User: The target is the mitochondrial single-stranded DNA-binding protein RIM1 from Candida viswanathii.

Target sequence: MLRSFTRSFSATAARSDYARAQILGTVGRVDFRESPSGTRYVRYSIAVNRYNKEKEQDVAYWHSVMAFHGLERLEKALRPGALVHVDASINESEYTDSNGEKQYSTLLVQERLDILRFPKKQAEEASE

Starting minibinder: GPESLVEEAEEFIESKSIEEAVRVLVRLLRQMRGADERIVVRNILLFMRIAARMGFDVEEYARRLKEKLREEGMDEFLEPVEEAYREAQ

The predicted pose of the binder on its target:
């Protein structure tokens, strides 16, 4: 059955659609970088623990996030072990592999970050 | 194997010139032939916004991108590039 699903959006449909993620979890690696052009950015990971029935234990699921703004604040505050809530855009690519199967790849780009609990050794970790 | 979008974005950011940045996106688009047009437009827009943060002239980036796509016989991406450019304004 072909569903009569008409896009109610106008010529701006690409601007109206969005995909976003909200992630509450613990920060893992934090990697501040500067490109040859002087562009600063950070890549960090967030662990989300979920119960895994087959292993009968919590398992960490990792999400990689990139951020391009607010880096001075992030350099001061974003540390491994912090509890954070992130609001990120989901940017995906879709391609057909050599076997003819569709594959997807995802990039999370930070739009908002809230640090809810700092790690107890934040000052010490900043010196390492 | 095609690269993750994270790896493509990092390679793009590490580009030393507009020409390198164009080649990165053209490679990604070649892997996206046949993909949903809305996903294509959103990816081009993402990279145009990154280009702007890198200090590239987005108008020049878009122009060179279209030229390279024509050279590569990838004309199906010309309208998506123009749409993304209009949105990036």
């Amino acid at each position: 059955m072909l569903r009569s699903f008409t896009r109610s959006f106008s010529a701006t449909a690409a601007r109206s659609d969005y995909a976003r993620a909200q992630i509450l979890g613990t920060v893992g690696r934090v990697d501040f970088r500067e490109s040859p052009s002087g562009t600063r950015y950070v890549r960090y990971s967030i662990a989300v623990n979920r119960y895994n029935k087959e292993k009968e234990q919590d398992v960490a699921y990792w999400h990689s996030v990139m951020a391009f703004h607010g880096l001075e604040r992030l350099e001061k505050a974003l540390r491994p072990g912090a509890l954070v809530h992130v609001d990120a855009s989901i940017n995906e690519s879709e391609y057909t592999d050599s076997n003819g199967e569709k594959q997807y790849s995802t990039l999370l780009v930070q739009e908002r970050l809230d640090i809810l609990r700092f790690p107890k050794k934040q000052a010490e970790e900043a010196s390492e | 194997g095609p690269e993750s979008l994270v790896e493509e974005a990092e390679e793009f950011i590490e580009s030393k010139s507009i020409e390198e940045a164009v080649r990165v996106l053209v490679r990604l688009l070649r892997q996206m032939r046949g993909a949903d047009e809305r996903i294509v437009v959103r990816n081009i827009l993402l990279f145009m916004r990154i280009a702007a943060r890198m200090g590239f002239d987005v108008e020049e980036y878009a122009r060179r991108l279209k030229e390279k796509l024509r050279e590569e016989g990838m004309d199906e991406f010309l309208e998506p590039v123009e749409e993304a450019y209009r949105e990036a304004q």

Expert: All structures and binding outcomes here come from computational prediction, not from measurement.

User: What does L5E do to the binder?

Expert: It scores below the starting design, which remains the baseline. L5, in the binder's first helix, rests against the target's N91, E92 and L107 and makes a backbone hydrogen bond to S105. With glutamate there, the complex cannot be modelled reliably. A charge is probably a poor match for hydrophobic L107 and acidic E92.

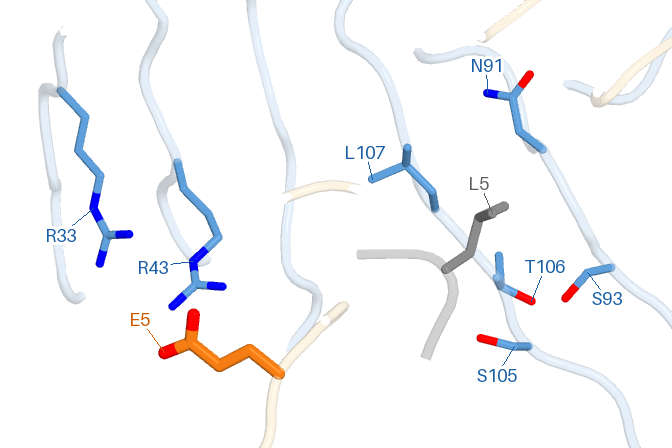
L5E is overlaid on the earlier pose near target N91, S105 and L107, with the old side chain gray, the new one orange and target residues blue. Throughout, dashed lines are the polar contacts of just the one model drawn; the text counts only contacts that most of the models share.

User: What about R38Q with I50Y?

Expert: The pair is predicted to bind more weakly and is dropped. Both positions lie in the binder's third helix, where R38 forms a salt bridge with target D17 and I50 leans on target F68. Glutamine gives up the charge, and tyrosine adds bulk and a hydroxyl. The variant's placement is uncertain, and either substitution could be responsible.

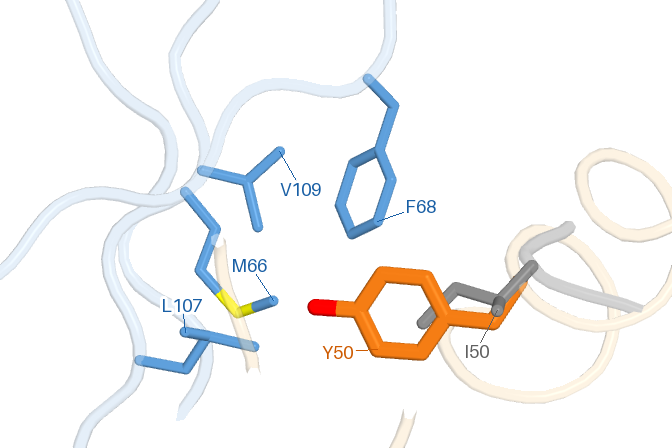
I50Y is overlaid on the earlier pose beside target M66, F68 and L107.

User: And P2R with E14K?

Expert: This variant also scores below the baseline. P2, in the binder's opening loop, touches target Y95, while E14 in the first helix lies against target S35 and P36 and hydrogen-bonds to Y41. Lysine could not accept that bond as glutamate can, but with two substitutions and no dependable model, the cause stays open.

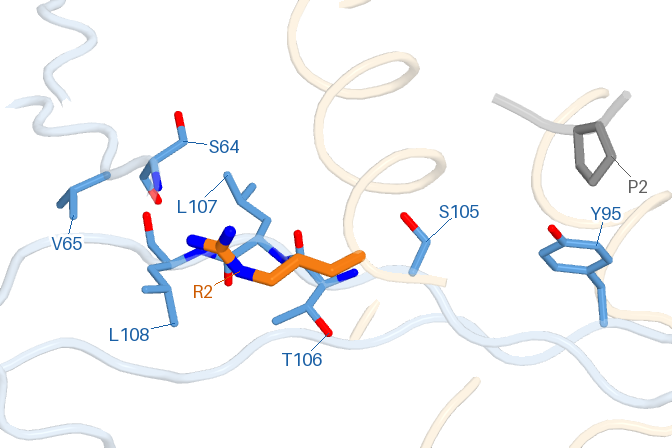
P2R is overlaid on the earlier pose near target Y95, S105 and L107.

User: How do A9R and E10D fare together?

Expert: They are computed to be unfavorable, so the baseline stands. In the first helix, A9 only grazes target M66 and L107, and E10 forms salt bridges with target R33 and R43. The variant has no well-defined binding position. Arginine may crowd a hydrophobic spot, or aspartate may suit the helix poorly.

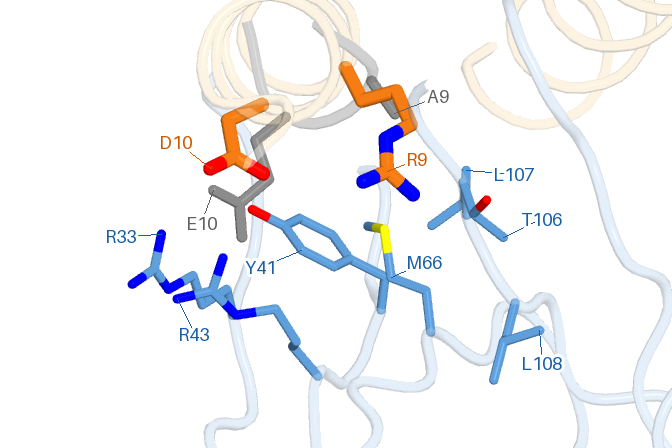
A9R and E10D are overlaid on the earlier pose near target R33, R43, M66 and L107.

User: What happens with V6E?

Expert: It is predicted to bind more tightly and becomes the baseline. V6, in the first helix, sits against target R43 and L107. Glutamate keeps those contacts and adds a salt bridge to R43 and a hydrogen bond to S64. Its carbon stem seems to stand in for valine while its charged tip reaches polar partners.

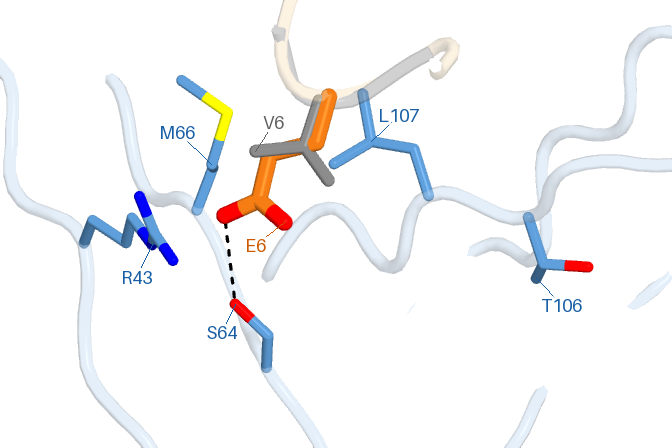
V6E is shown with target R43, S64 and L107.

User: What about R49K with E87R?

Expert: The pair scores above the baseline and is carried forward. Position 49, in the third helix, has no consistent target contact with either side chain here. In the fifth helix, E87 just brushes target R15, whereas R87 hydrogen-bonds to target S16. That bond may account for the gain, though neither substitution is tested alone.

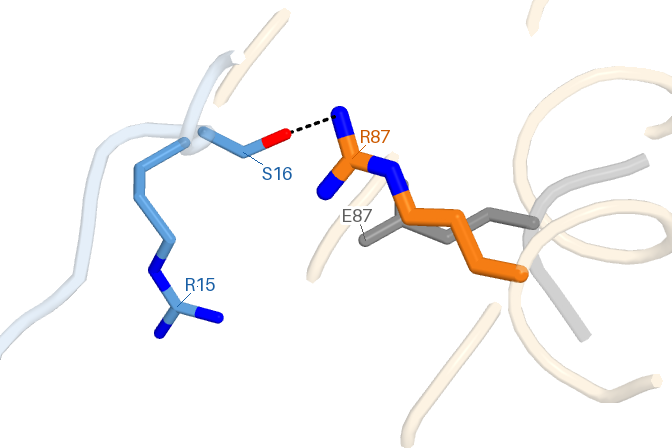
E87R is shown with target R15 and S16.

User: What does E10V do?

Expert: It is predicted to be advantageous and joins the baseline. Binder E10 has salt bridges to target R33 and R43 and touches Y41. Valine gives these up for close packing against R43 and M66. With binder E6 now pairing with R43, a second acid may be worth less than a nonpolar contact.

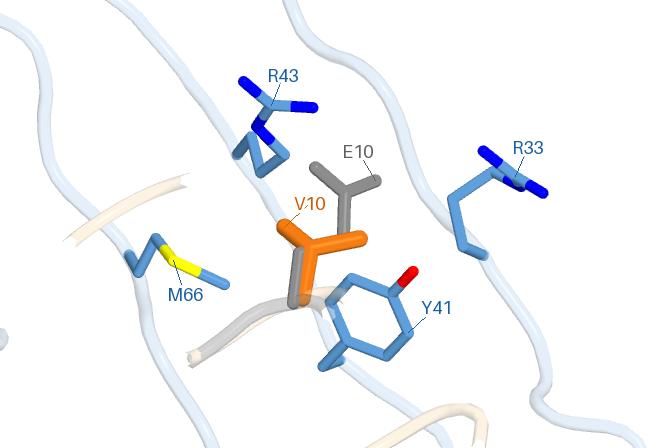
E10V is shown with target R33, Y41, R43 and M66.

User: And D36K?

Expert: It scores below the baseline and is set aside. This binder loop position only skims target E94, as either aspartate or lysine, so the charge reversal yields no salt bridge there. One does appear between binder R42 and target D17, which leaves the decline unexplained by the contacts.

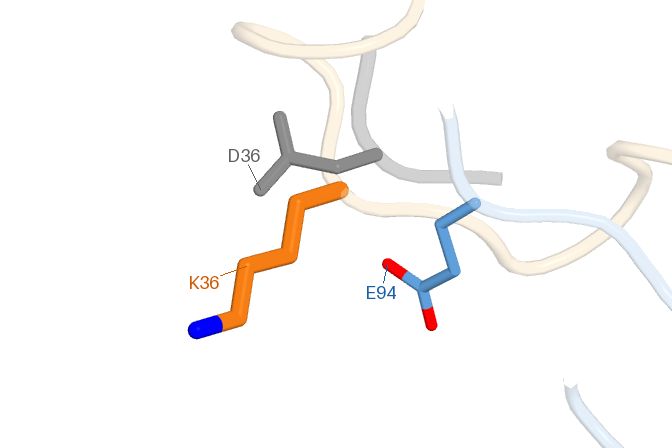
D36K is shown beside target E94.

User: How does E14T fare?

Expert: It is predicted to be severely damaging. Binder E14 lies along target S35, P36 and Y41 and hydrogen-bonds to the tyrosine. With threonine, the complex no longer has a trustworthy model. The shorter side chain probably cannot reach Y41. Together with the earlier lysine variant, this suggests that both length and a hydrogen-bond acceptor matter, and E14 stays.

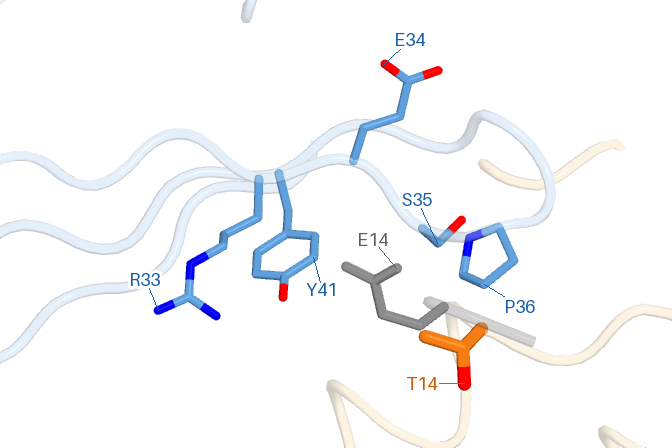
E14T is shown with target S35, P36 and Y41.

User: What about I39L with R53L?

Expert: Together they are computed to be favorable, and both enter the baseline. In the third helix, L39 settles against target E92, S93 and E94, which isoleucine hardly reaches. L53 keeps arginine's contact with target H69 and adds F68, a natural partner for leucine. Elsewhere, binder E7 gains a salt bridge to target R43. This variant alone cannot divide the credit.

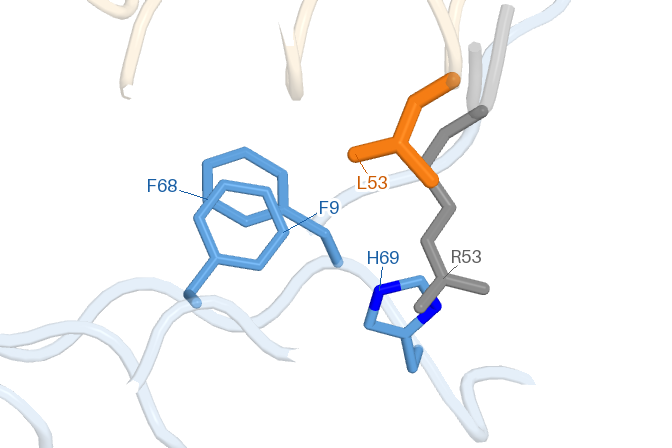
R53L is shown with target F9, F68 and H69.

User: What if L39G follows?

Expert: It is predicted to be tolerated, scoring about level with the baseline, which keeps leucine. Glycine loses the contacts with target E92, S93 and E94, but binder M32 and A35 pick up S93 and E94 respectively. Neighbors appear able to compensate, so this side chain seems dispensable.

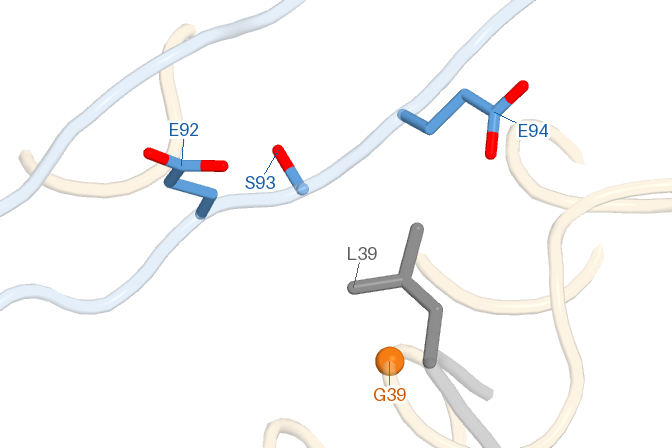
L39G is shown with target E92, S93 and E94.

User: And I13L with M32R?

Expert: The pair is computed to be roughly neutral and is not adopted. In the first helix, L13 meets the same target residues as isoleucine: T39, Y41 and F68. In the second helix, R32 lies against target Y95, which methionine only grazes. A few contacts disappear elsewhere, including binder V10 with target M66, so gains and losses may cancel.

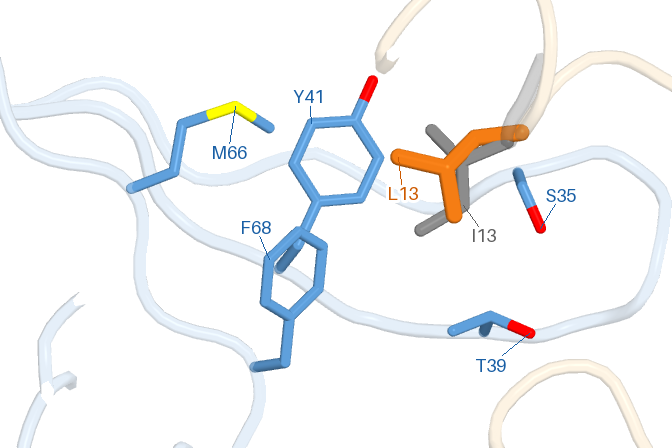
I13L is shown with target T39, Y41 and F68.

User: What does S4Y do?

Expert: It scores far below the baseline and is discarded. S4, in the opening loop, makes only faint contact with target Y95 and S105. Tyrosine presses against Y95 and gains a backbone hydrogen bond to S105, but binder P2 loses Y95 and binder N43 loses its hydrogen bond to target S93. The ring may disturb the surrounding fit, although the contacts hardly explain so large a drop.

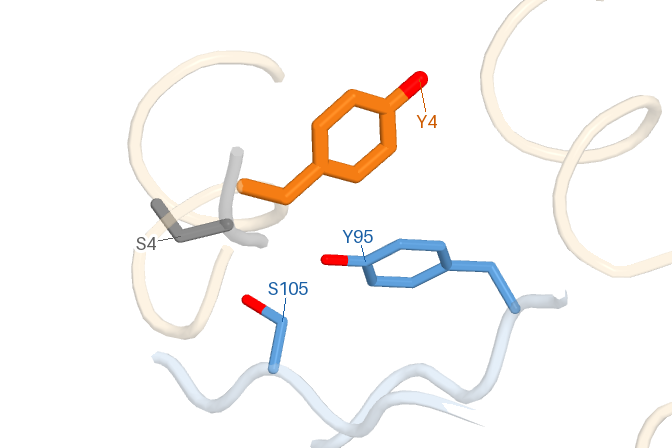
S4Y is shown with target Y95 and S105.

User: How about Q31R with L53R?

Expert: This variant is predicted to bind more weakly, so the baseline holds. Q31, in the second helix, shares a backbone-to-backbone hydrogen bond with target T96, which gives way to contact between R31 and target Y95. Restoring arginine at binder position 53 keeps target H69 but loses F68. That fits a preference for leucine, though Q31R could also be responsible.

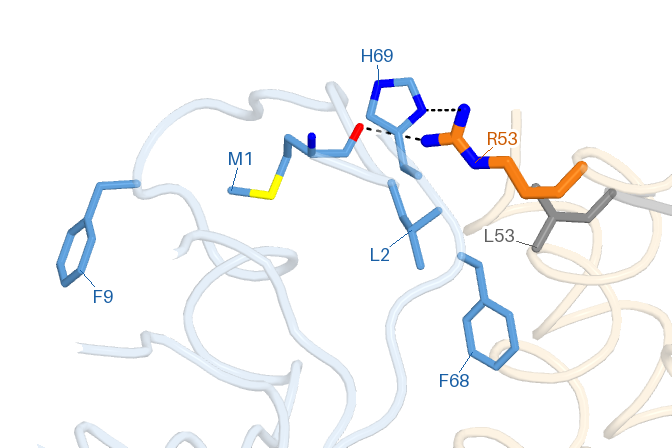
L53R is shown with target F9, F68 and H69.

User: What about I50V with M54L?

Expert: The pair is predicted to be highly damaging and is left behind. In the baseline, these third-helix residues make only light contact, I50 with target F68 and M54 with target S37 and T39. The variant cannot be placed with confidence. Shortening both side chains may loosen the interface or the binder's own core, but the contacts cannot settle this.

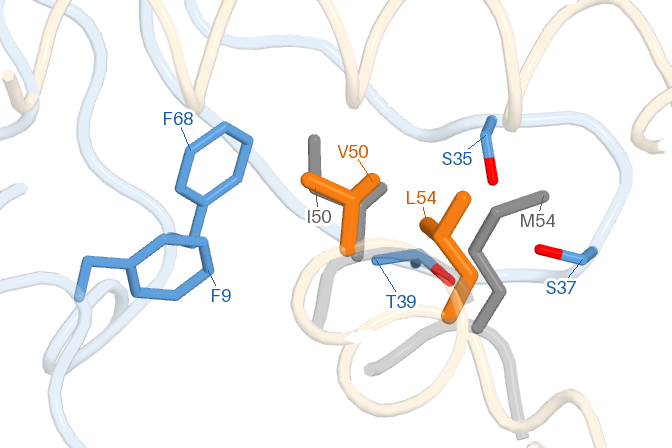
I50V and M54L are overlaid on the earlier pose near target S37, T39 and F68.

User: And L46K?

Expert: It is computed to be strongly unfavorable, and leucine stays. L46, in the third helix, rests against target N91, with F9 and L107 nearby. The lysine variant gives no reliable arrangement of the complex. As with L5E, the likely problem is a charge in a largely nonpolar setting.

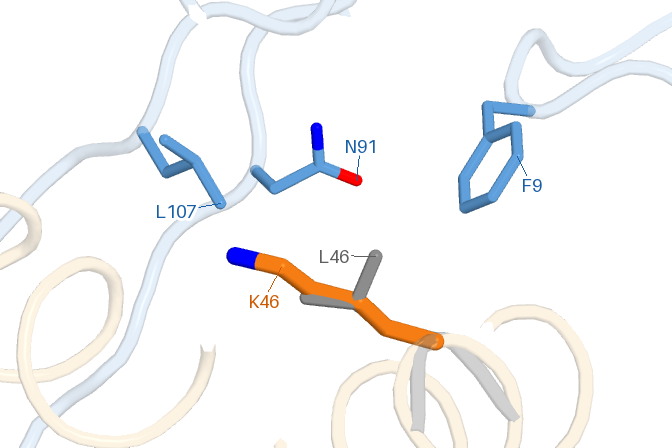
L46K is overlaid on the earlier pose near target F9, N91 and L107.

User: What happens with M32R and I50F?

Expert: The combination scores above the baseline and replaces it. Binder R32 hydrogen-bonds to target S93 and lies against Y95, firming up methionine's glancing contacts. Binder F50 meets both F9 and F68 of the target, where isoleucine only brushes F68. Since M32R with I13L is neutral, this aromatic packing is a plausible source of the gain, but I50F is never tested alone. Tyrosine here scores below its own baseline, perhaps because of its hydroxyl or the accompanying R38Q.

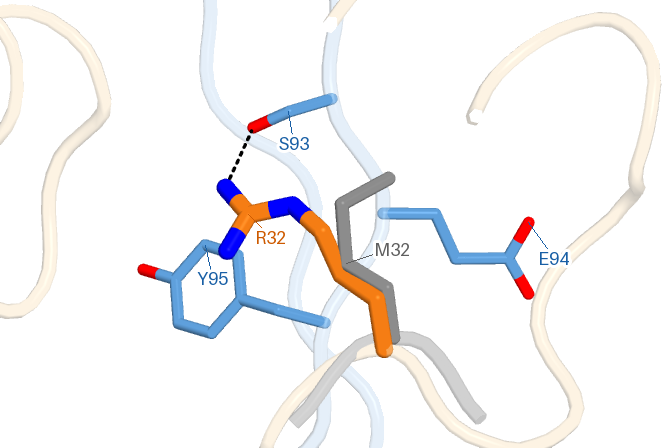
M32R is shown with target S93, E94 and Y95.

User: What does A88F do?

Expert: It is predicted to bind much more weakly and is not kept. Neither alanine nor phenylalanine at this fifth-helix position has a lasting target contact. Yet binder E6 loses its packing against target R43 and M66, and E7 loses its salt bridge to R43. The effect is presumably indirect, perhaps because the large ring shifts the binder's helices.

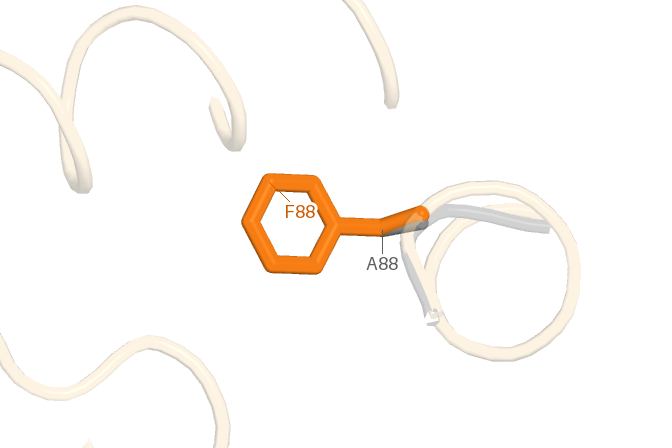
A88F is shown with no target residue close enough to be drawn.

User: Which design is best overall?

Expert: It carries V6E, E10V, M32R, I39L, R49K, I50F, R53L and E87R. It scores far above the starting design, and its interface is predicted with confidence.

Final minibinder: GPESLEEEAVEFIESKSIEEAVRVLVRLLRQRRGADERLVVRNILLFMKFAALMGFDVEEYARRLKEKLREEGMDEFLEPVEEAYRRAQ

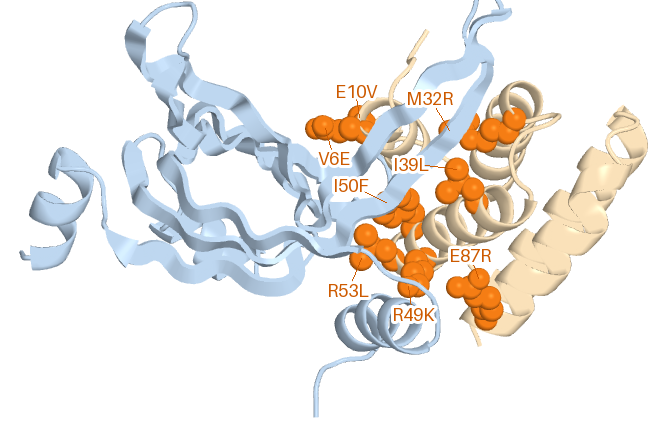
The final complex shows the target in pale blue, the binder in pale orange and side chains that differ from the start as orange spheres.

User: What does this target want from a binder?

Expert: The predictions favor an interface carried mainly by the binder's first and third helices. Nonpolar side chains form its center: binder L5 and L46 near target N91 and L107, V10 against target R43, and isoleucine or probably leucine at 13 against target T39, Y41 and F68. Binder F50 and L53 extend that packing over target F9 and F68, though each is supported only by paired substitutions.

The favored polar contacts are specific. Glutamate at binder position 6 pairs with target R43, joined by E7, and glutamate at 14 hydrogen-bonds to target Y41. Binder R32 and R87 add hydrogen bonds to target S93 and S16, with less certain individual value, while position 39 tolerates even glycine.

The predictions argue against charges at binder positions 5 and 46, replacing E14, lysine at 36, shortening 50 and 54 together, and bulky aromatics at 4 or 88. They favor side chains that fit without disturbing their neighbors' contacts, even at positions that never touch the target.